# Side-chain replacements in a minibinder against a PucR helix-turn-helix domain

The target is a PucR C-terminal helix-turn-helix domain-containing protein from Actinomycetes.

Target sequence: MRLTSRCPHGATSFEDLGVIRVLDTGDGGAKLRRFVRDWLGPLLDYDTHNRSHLVRTLSHHLDCGGNYDHTAAALVIHRSTLRYRLQRIREISGLDLAEAGNRLNLHVATRAWRILDGPQGRT

Starting binder sequence: QSPEERAEDAFLMYLMTEALIQEIRREGKGEAEAIEKKFAAPYKFLSPETRRRFRELIREILRRA

In silico complex, binder last:
Amino acid sequence: MRLTSRCPHGATSFEDLGVIRVLDTGDGGAKLRRFVRDWLGPLLDYDTHNRSHLVRTLSHHLDCGGNYDHTAAALVIHRSTLRYRLQRIREISGLDLAEAGNRLNLHVATRAWRILDGPQGRT
Amino acid sequence: QSPEERAEDAFLMYLMTEALIQEIRREGKGEAEAIEKKFAAPYKFLSPETRRRFRELIREILRRA
């Protein structure tokens, strides 16, 4: 079994170029932030209230294509912890992760969230 | 459409494209119209022009896959 970082978000020049700067100025990023709230709001609220990391967990899981071993390795947690968190994610969001549309929309939302609220995002 | 809105559209399109490629790898190809419907939520934030461009992109990706 391979423990790898092959599921990183990826350091793309897109994130380091003017697109990110434009999104962070003035009213930039408003519709992206609304989209993120629409899809991740319940999970973000839960994480804030409970000081947990469900959205981050979901983000890595989707980046890893749903591979449990790769996700657990990327997060540096046991598979059992990952399984528990994913069950909580389904319960809190009410979304079925086996549904491809949900996976696609959540993937877009978590990557947008990472850019808007990551190291360069607002606190 | 302002420069900021174009940047948001471009960023969403980039993310949608990455997610689509990964989903095709996971589930295999599908019909372009069915794929478009799966992106319904981010679509409502895109300009009509960007929506047309993404539909064309879906078809191109499916032809190459």
């Amino acid at each position: 079994m391979r423990l790898t970082s092959r599921c990183p978000h990826g350091a793309t020049s897109f994130e380091d170029l003017g697109v990110i700067r434009v999104l962070d100025t003035g009213d930039g990023g408003a519709k992206l932030r609304r989209f993120v709230r629409d899809w991740l709001g319940p999970l973000l609220d839960y994480d804030t209230h409970n000081r947990s990391h469900l959205v981050r967990t979901l983000s890595h899981h989707l980046d890893c294509g749903g591979n449990y071993d790769h996700t657990a390795a990327a997060l540096v947690i046991h598979r059992s912890t990952l399984r528990y968190r994913l069950q909580r994610i389904r319960e809190i969001s009410g979304l079925d992760l086996a549904e491809a549309g949900n996976r696609l929309n959540l993937h877009v939302a978590t990557r947008a969230w990472r850019i808007l609220d990551g190291p360069q995002g607002r606190t | 459409q302002s420069p900021e809105e174009r940047a948001e559209d471009a960023f969403l399109m980039y993310l949608m494209t990455e997610a689509l490629i990964q989903e095709i790898r996971r589930e295999g190809k599908g019909e372009a119209e069915a794929i478009e419907k799966k992106f319904a939520a981010p679509y409502k934030f895109l300009s009509p022009e960007t929506r047309r461009r993404f539909r064309e992109l879906i078809r191109e990706i499916l032809r190459r896959a």

All structures and outcomes described here are computed predictions, and none has been verified by measurement.

## The binder's first helix and the 100–112 region of the target

The replacement Glu23Lys is predicted to be severely damaging relative to the starting design, which serves as the first reference. Binder Glu23 forms a salt bridge with target Arg103 and rests against Leu104. With lysine, the model finds no reliable binding arrangement, probably because an attraction to Arg103 has become a repulsion.

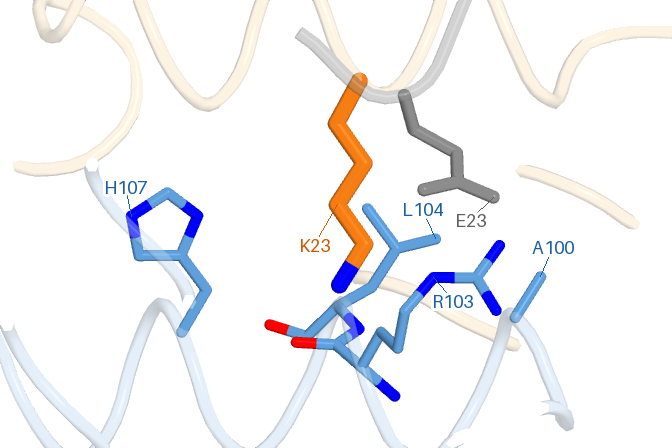
Glu23Lys is overlaid on the reference pose near target Arg103 and Leu104, with the old side chain gray, the new one orange and target residues blue. These views use one predicted model apiece and draw its polar contacts as dashes; the text counts only contacts that most of the models share.

Leu15Val is predicted to be neutral, so the reference stays. Binder Leu15 lies against target Val108, Arg111 and Ala112. The shorter valine loses Ala112, but binder Phe11 gains contact with both Arg111 and Ala112, which may compensate.

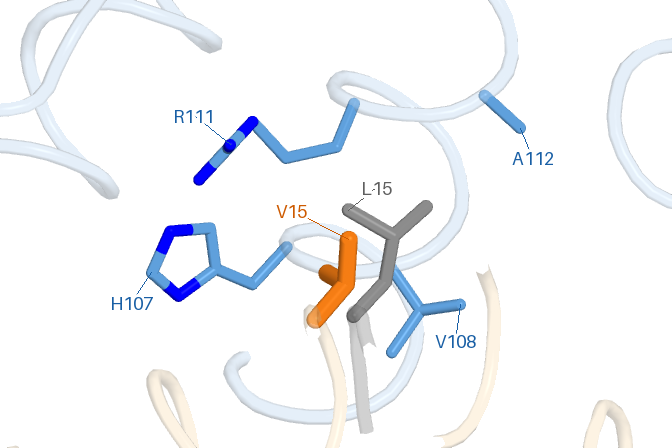
Leu15Val is shown with target Val108, Arg111 and Ala112.

With Leu15Asp, predicted affinity decreases sharply, and no dependable pose emerges. Although target Arg111 offers a positive charge nearby, Val108 and Ala112 are nonpolar. Burying a carboxylate against them likely costs more in lost hydration than the arginine can repay.

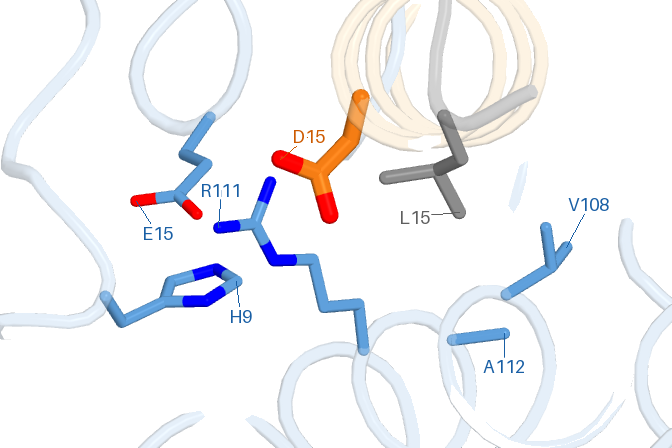
Leu15Asp is overlaid on the reference pose beside target Val108, Arg111 and Ala112.

## Around target Lys31

Phe45Val is predicted to be tolerated, with no gain over the reference. In the binder's loop, Phe45 covers target Lys31, Arg34 and Phe35. Valine touches only Lys31 but preserves the backbone hydrogen bond to it, while binder Tyr14 gains a hydrogen bond to target Ser13. The aromatic ring appears dispensable in this setting.

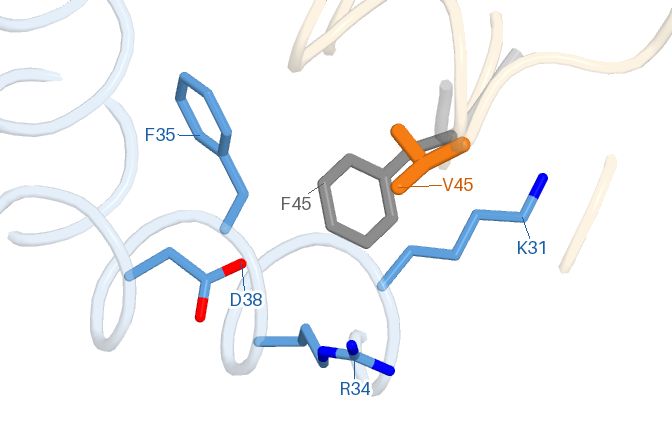
Phe45Val is shown with target Lys31, Arg34 and Phe35.

Glu8Asp leaves predicted affinity essentially unchanged and is not adopted. Binder Glu8 hydrogen-bonds to the target backbone from Gly29 to Leu32, where a loop enters a helix. Such sites often expose backbone NH groups that suit a carboxylate. Aspartate gives up the bond to Leu32 and a contact with Leu23, but the remaining bonds seem sufficient.

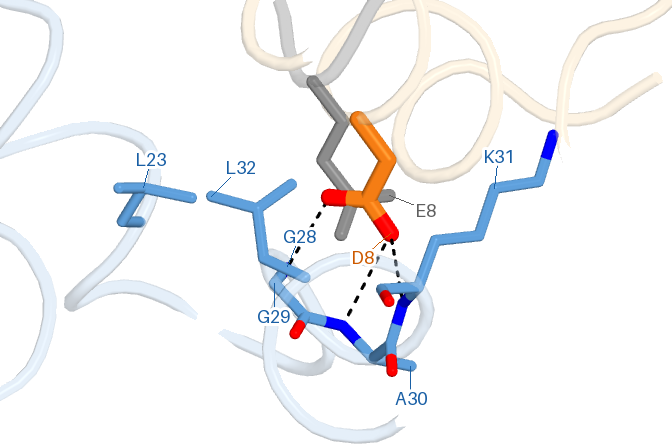
Glu8Asp is shown with target Gly29, Ala30, Lys31 and Leu32.

## The Arg103 site

The Glu23Trp variant is expected to be a weaker binder than the reference. Tryptophan lies against target Ala100 and Leu104, but the salt bridge to Arg103 disappears, as does binder Arg26's packing against that residue. Together with the lysine result, this suggests that nonpolar bulk cannot substitute for negative charge here.

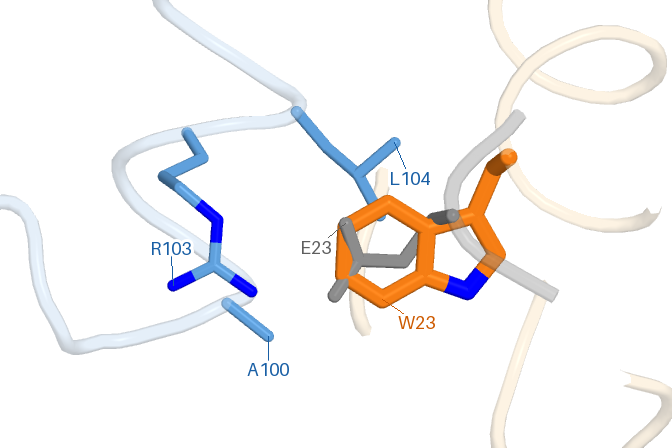
Glu23Trp is shown with target Ala100, Arg103 and Leu104.

## Target residues 13–16

With Tyr14Arg, the modelled interface improves, and this variant becomes the reference. Binder Tyr14 leans on target Phe14, whereas arginine lies along Glu15 and forms a salt bridge with Asp16. Charge complementarity with this acidic patch is the likely benefit. Nearby packing adjusts too: binder Phe11 leaves target Phe14 for Asp16 and Ala112, and binder Leu12 reaches target Phe35.

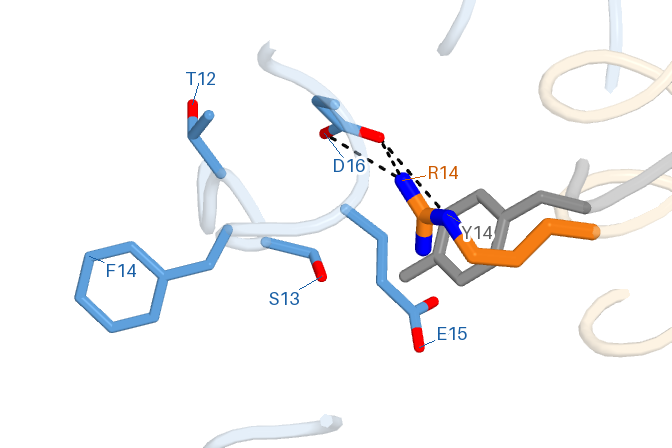
Tyr14Arg is shown with target Phe14, Glu15 and Asp16.

## Polar contacts along the first helix

Gln22Ala is predicted to be deleterious. In the new reference, binder Gln22 hydrogen-bonds to the backbone of target Leu62. Alanine is short, lacks the amide and makes no persistent target contact. A salt bridge from binder Lys44 to target Asp38 is also lost.

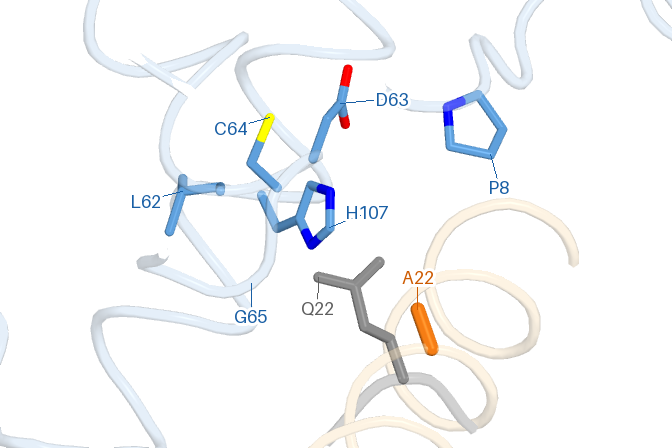
Gln22Ala is shown with target Leu62, Asp63 and Gly65.

Predicted affinity decreases steeply with Asp9Gln. Binder Asp9 forms a salt bridge with target Lys31, and with neutral glutamine the model cannot place the binder with confidence. The charge pair may help set the position of the helix, although glutamine's extra length could also matter.

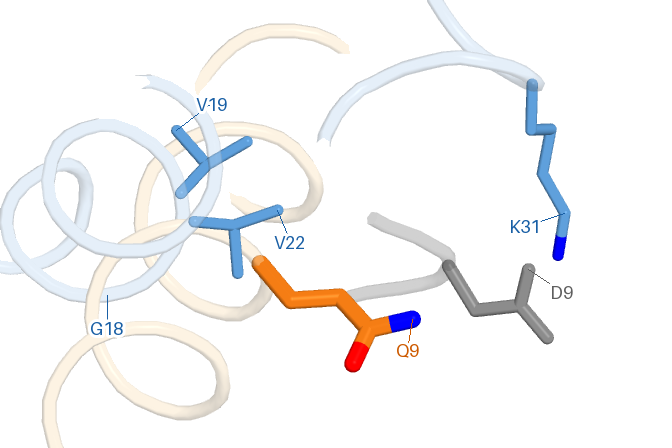
Asp9Gln is overlaid on the reference pose near target Val22 and Lys31.

Glu8Trp makes the modelled interface deteriorate greatly. Tryptophan touches target Leu23, Gly28 and Leu32, but glutamate's hydrogen bonds to the backbone of Lys31 and Leu32 are gone. The binder shifts, and its Asp9 loses the salt bridge to target Lys31. Since aspartate is tolerated, this site seems to favor a compact hydrogen-bond acceptor over a large ring.

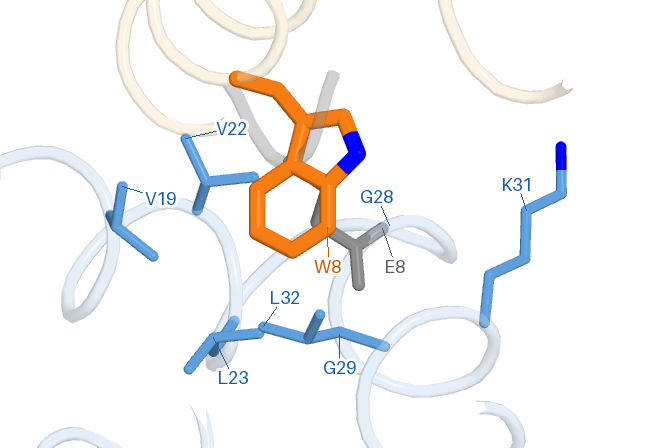
Glu8Trp is shown with target Leu23, Gly28, Lys31 and Leu32.

## The surface formed by Leu32, Phe35 and Val108

Leu12Tyr is expected to give a much weaker binder. Binder Leu12 sits against target Lys31, Leu32 and Phe35. Tyrosine keeps Phe35 and reaches Val108, but leaves Lys31 and Leu32. The binder is displaced, and its Phe11 loses target Ala112, suggesting that the new side chain is poorly accommodated.

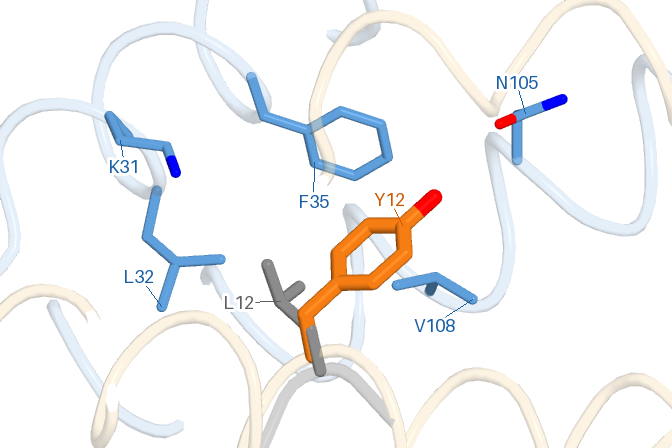
Leu12Tyr is shown with target Lys31, Leu32, Phe35 and Val108.

Leu12Phe is predicted to be advantageous and joins Arg14 in the reference. Phenylalanine gives up target Lys31 but spans Leu32, Phe35 and Val108, linking nonpolar surfaces on separate target helices. Binder Arg14 also gains a hydrogen bond to target Ser13. Tyrosine differs only by its hydroxyl, so that group's added length or polarity probably explains the opposite outcomes.

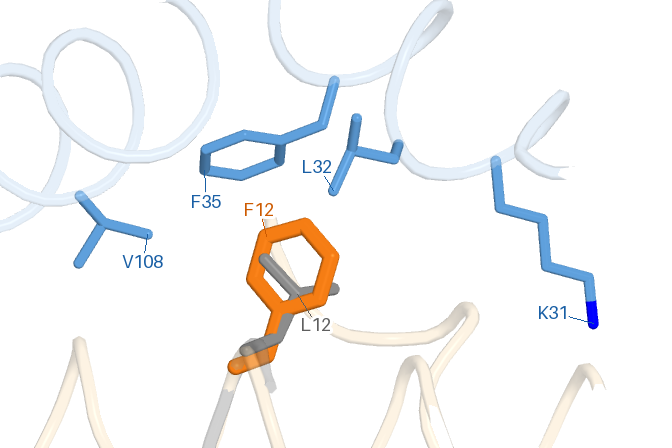
Leu12Phe is shown with target Lys31, Leu32, Phe35 and Val108.

## The edge near Gly65

Arg26Trp is predicted to be strongly deleterious. Binder Arg26 lies against target Arg103 despite their like charges. Tryptophan removes that repulsion, keeps the contact and adds Gly65 and Gly66. Farther along the helix, however, binder Phe11, Arg14 and Ala19 lose contact with target Asp16, Glu15 and Leu104, respectively. The rigid ring may disturb the seating of the whole helix.

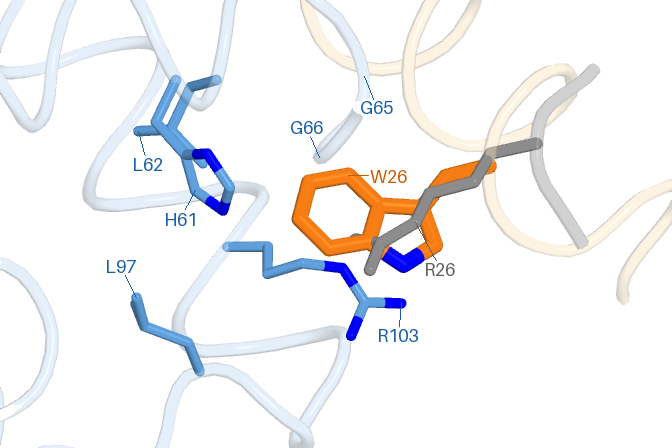
Arg26Trp is shown with target Gly65, Gly66 and Arg103.

## The binder's second helix and adjoining loop

The modelled interface deteriorates markedly with Ala41Pro. Binder Ala41 has no consistent target contact in the current reference, whereas proline touches target Trp39 and Asn105. Its neighbors lose out: binder Pro42 leaves target Trp39, and binder Tyr43 leaves target Phe35 and Leu104. Proline restricts the backbone and lacks an amide hydrogen, so it plausibly distorts the helix end that positions this loop.

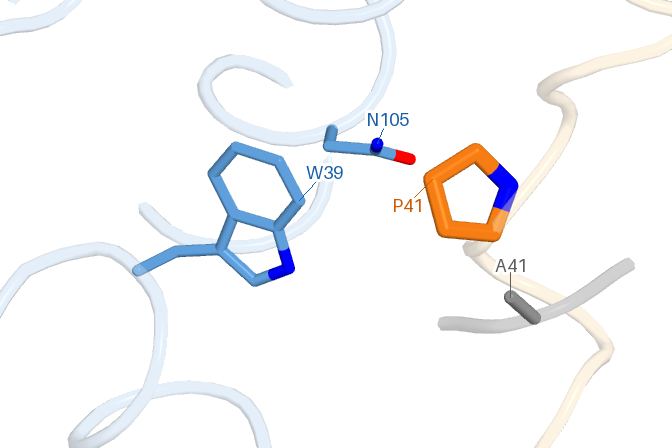
Ala41Pro is shown with target Trp39 and Asn105.

Predicted affinity decreases with Phe45Leu. Leucine retains phenylalanine's contacts with target Lys31 and Phe35 and adds a backbone hydrogen bond to Lys31, so the local contacts do not explain the result. Nor is size alone a good explanation, since the smaller valine is tolerated, albeit in an earlier reference.

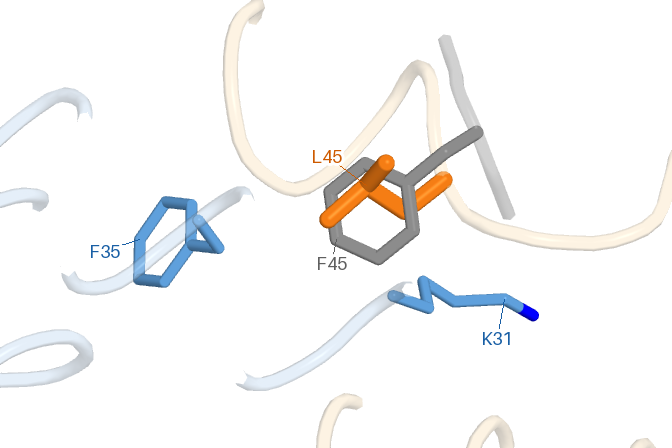
Phe45Leu is shown with target Lys31 and Phe35.

## The surface around Val19 and Ile115

Phe11Leu is predicted to be damaging and is not kept. Binder Phe11 touches target Asp16, Val19, Leu32, Ala112 and Ile115. Leucine falls short of Asp16 and Ala112, and binder Arg14 loses its hydrogen bond to target Ser13 and its packing on Glu15. The broad ring probably both fills this site and helps position the arginine.

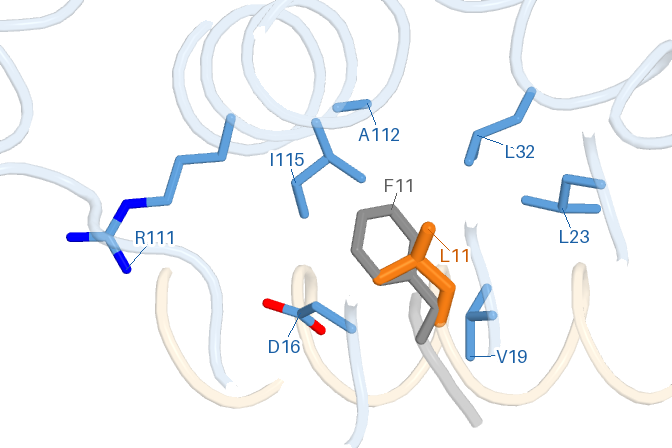
Phe11Leu is shown with target Asp16, Val19, Leu32, Ala112 and Ile115.

## What the target asks of a binder

The best design carries Leu12Phe + Tyr14Arg. Its interface is modelled with confidence, and it is expected to be a much stronger binder than the starting design.

Final binder sequence: QSPEERAEDAFFMRLMTEALIQEIRREGKGEAEAIEKKFAAPYKFLSPETRRRFRELIREILRRA

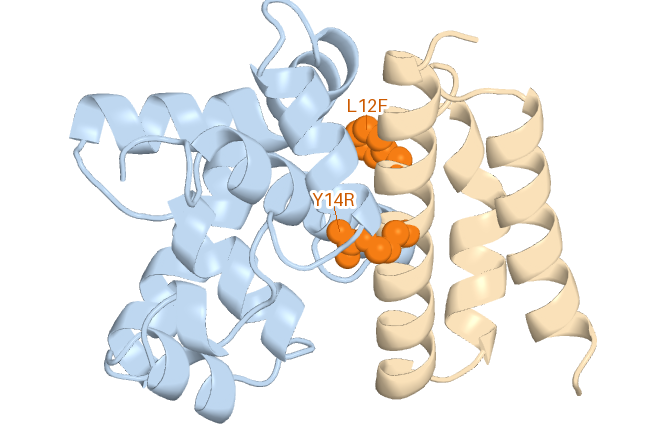
The final complex is shown with the target pale blue, the binder pale orange and the side chains that differ from the start as orange spheres.

The predictions favor a nonpolar core on the binder's first helix. Phenylalanine suits positions 11 and 12, together covering target Val19, Leu32, Phe35, Val108, Ala112 and Ile115. Leucine or valine serves at position 15.

Around that core, they favor complementary polar groups: arginine at binder position 14 for target Glu15 and Asp16, glutamate at 23 for target Arg103, and glutamine at 22 for the target backbone near Leu62 and Asp63. An acidic residue at 8 and aspartate at 9 are also favored, although neither is among the final model's contacts. In the binder's loop, Pro42, Tyr43 and Phe45 extend the interface over target Trp39, Phe35 and Lys31.

The predictions argue against aspartate at binder position 15, a ring hydroxyl at 12, loss of negative charge at 9 or 23, and alanine at 22. They also disfavor tryptophan at 8 or 26, leucine at 11 or 45, and proline at 41. On this target, a new local contact appears to help only when the rest of the interface stays well seated.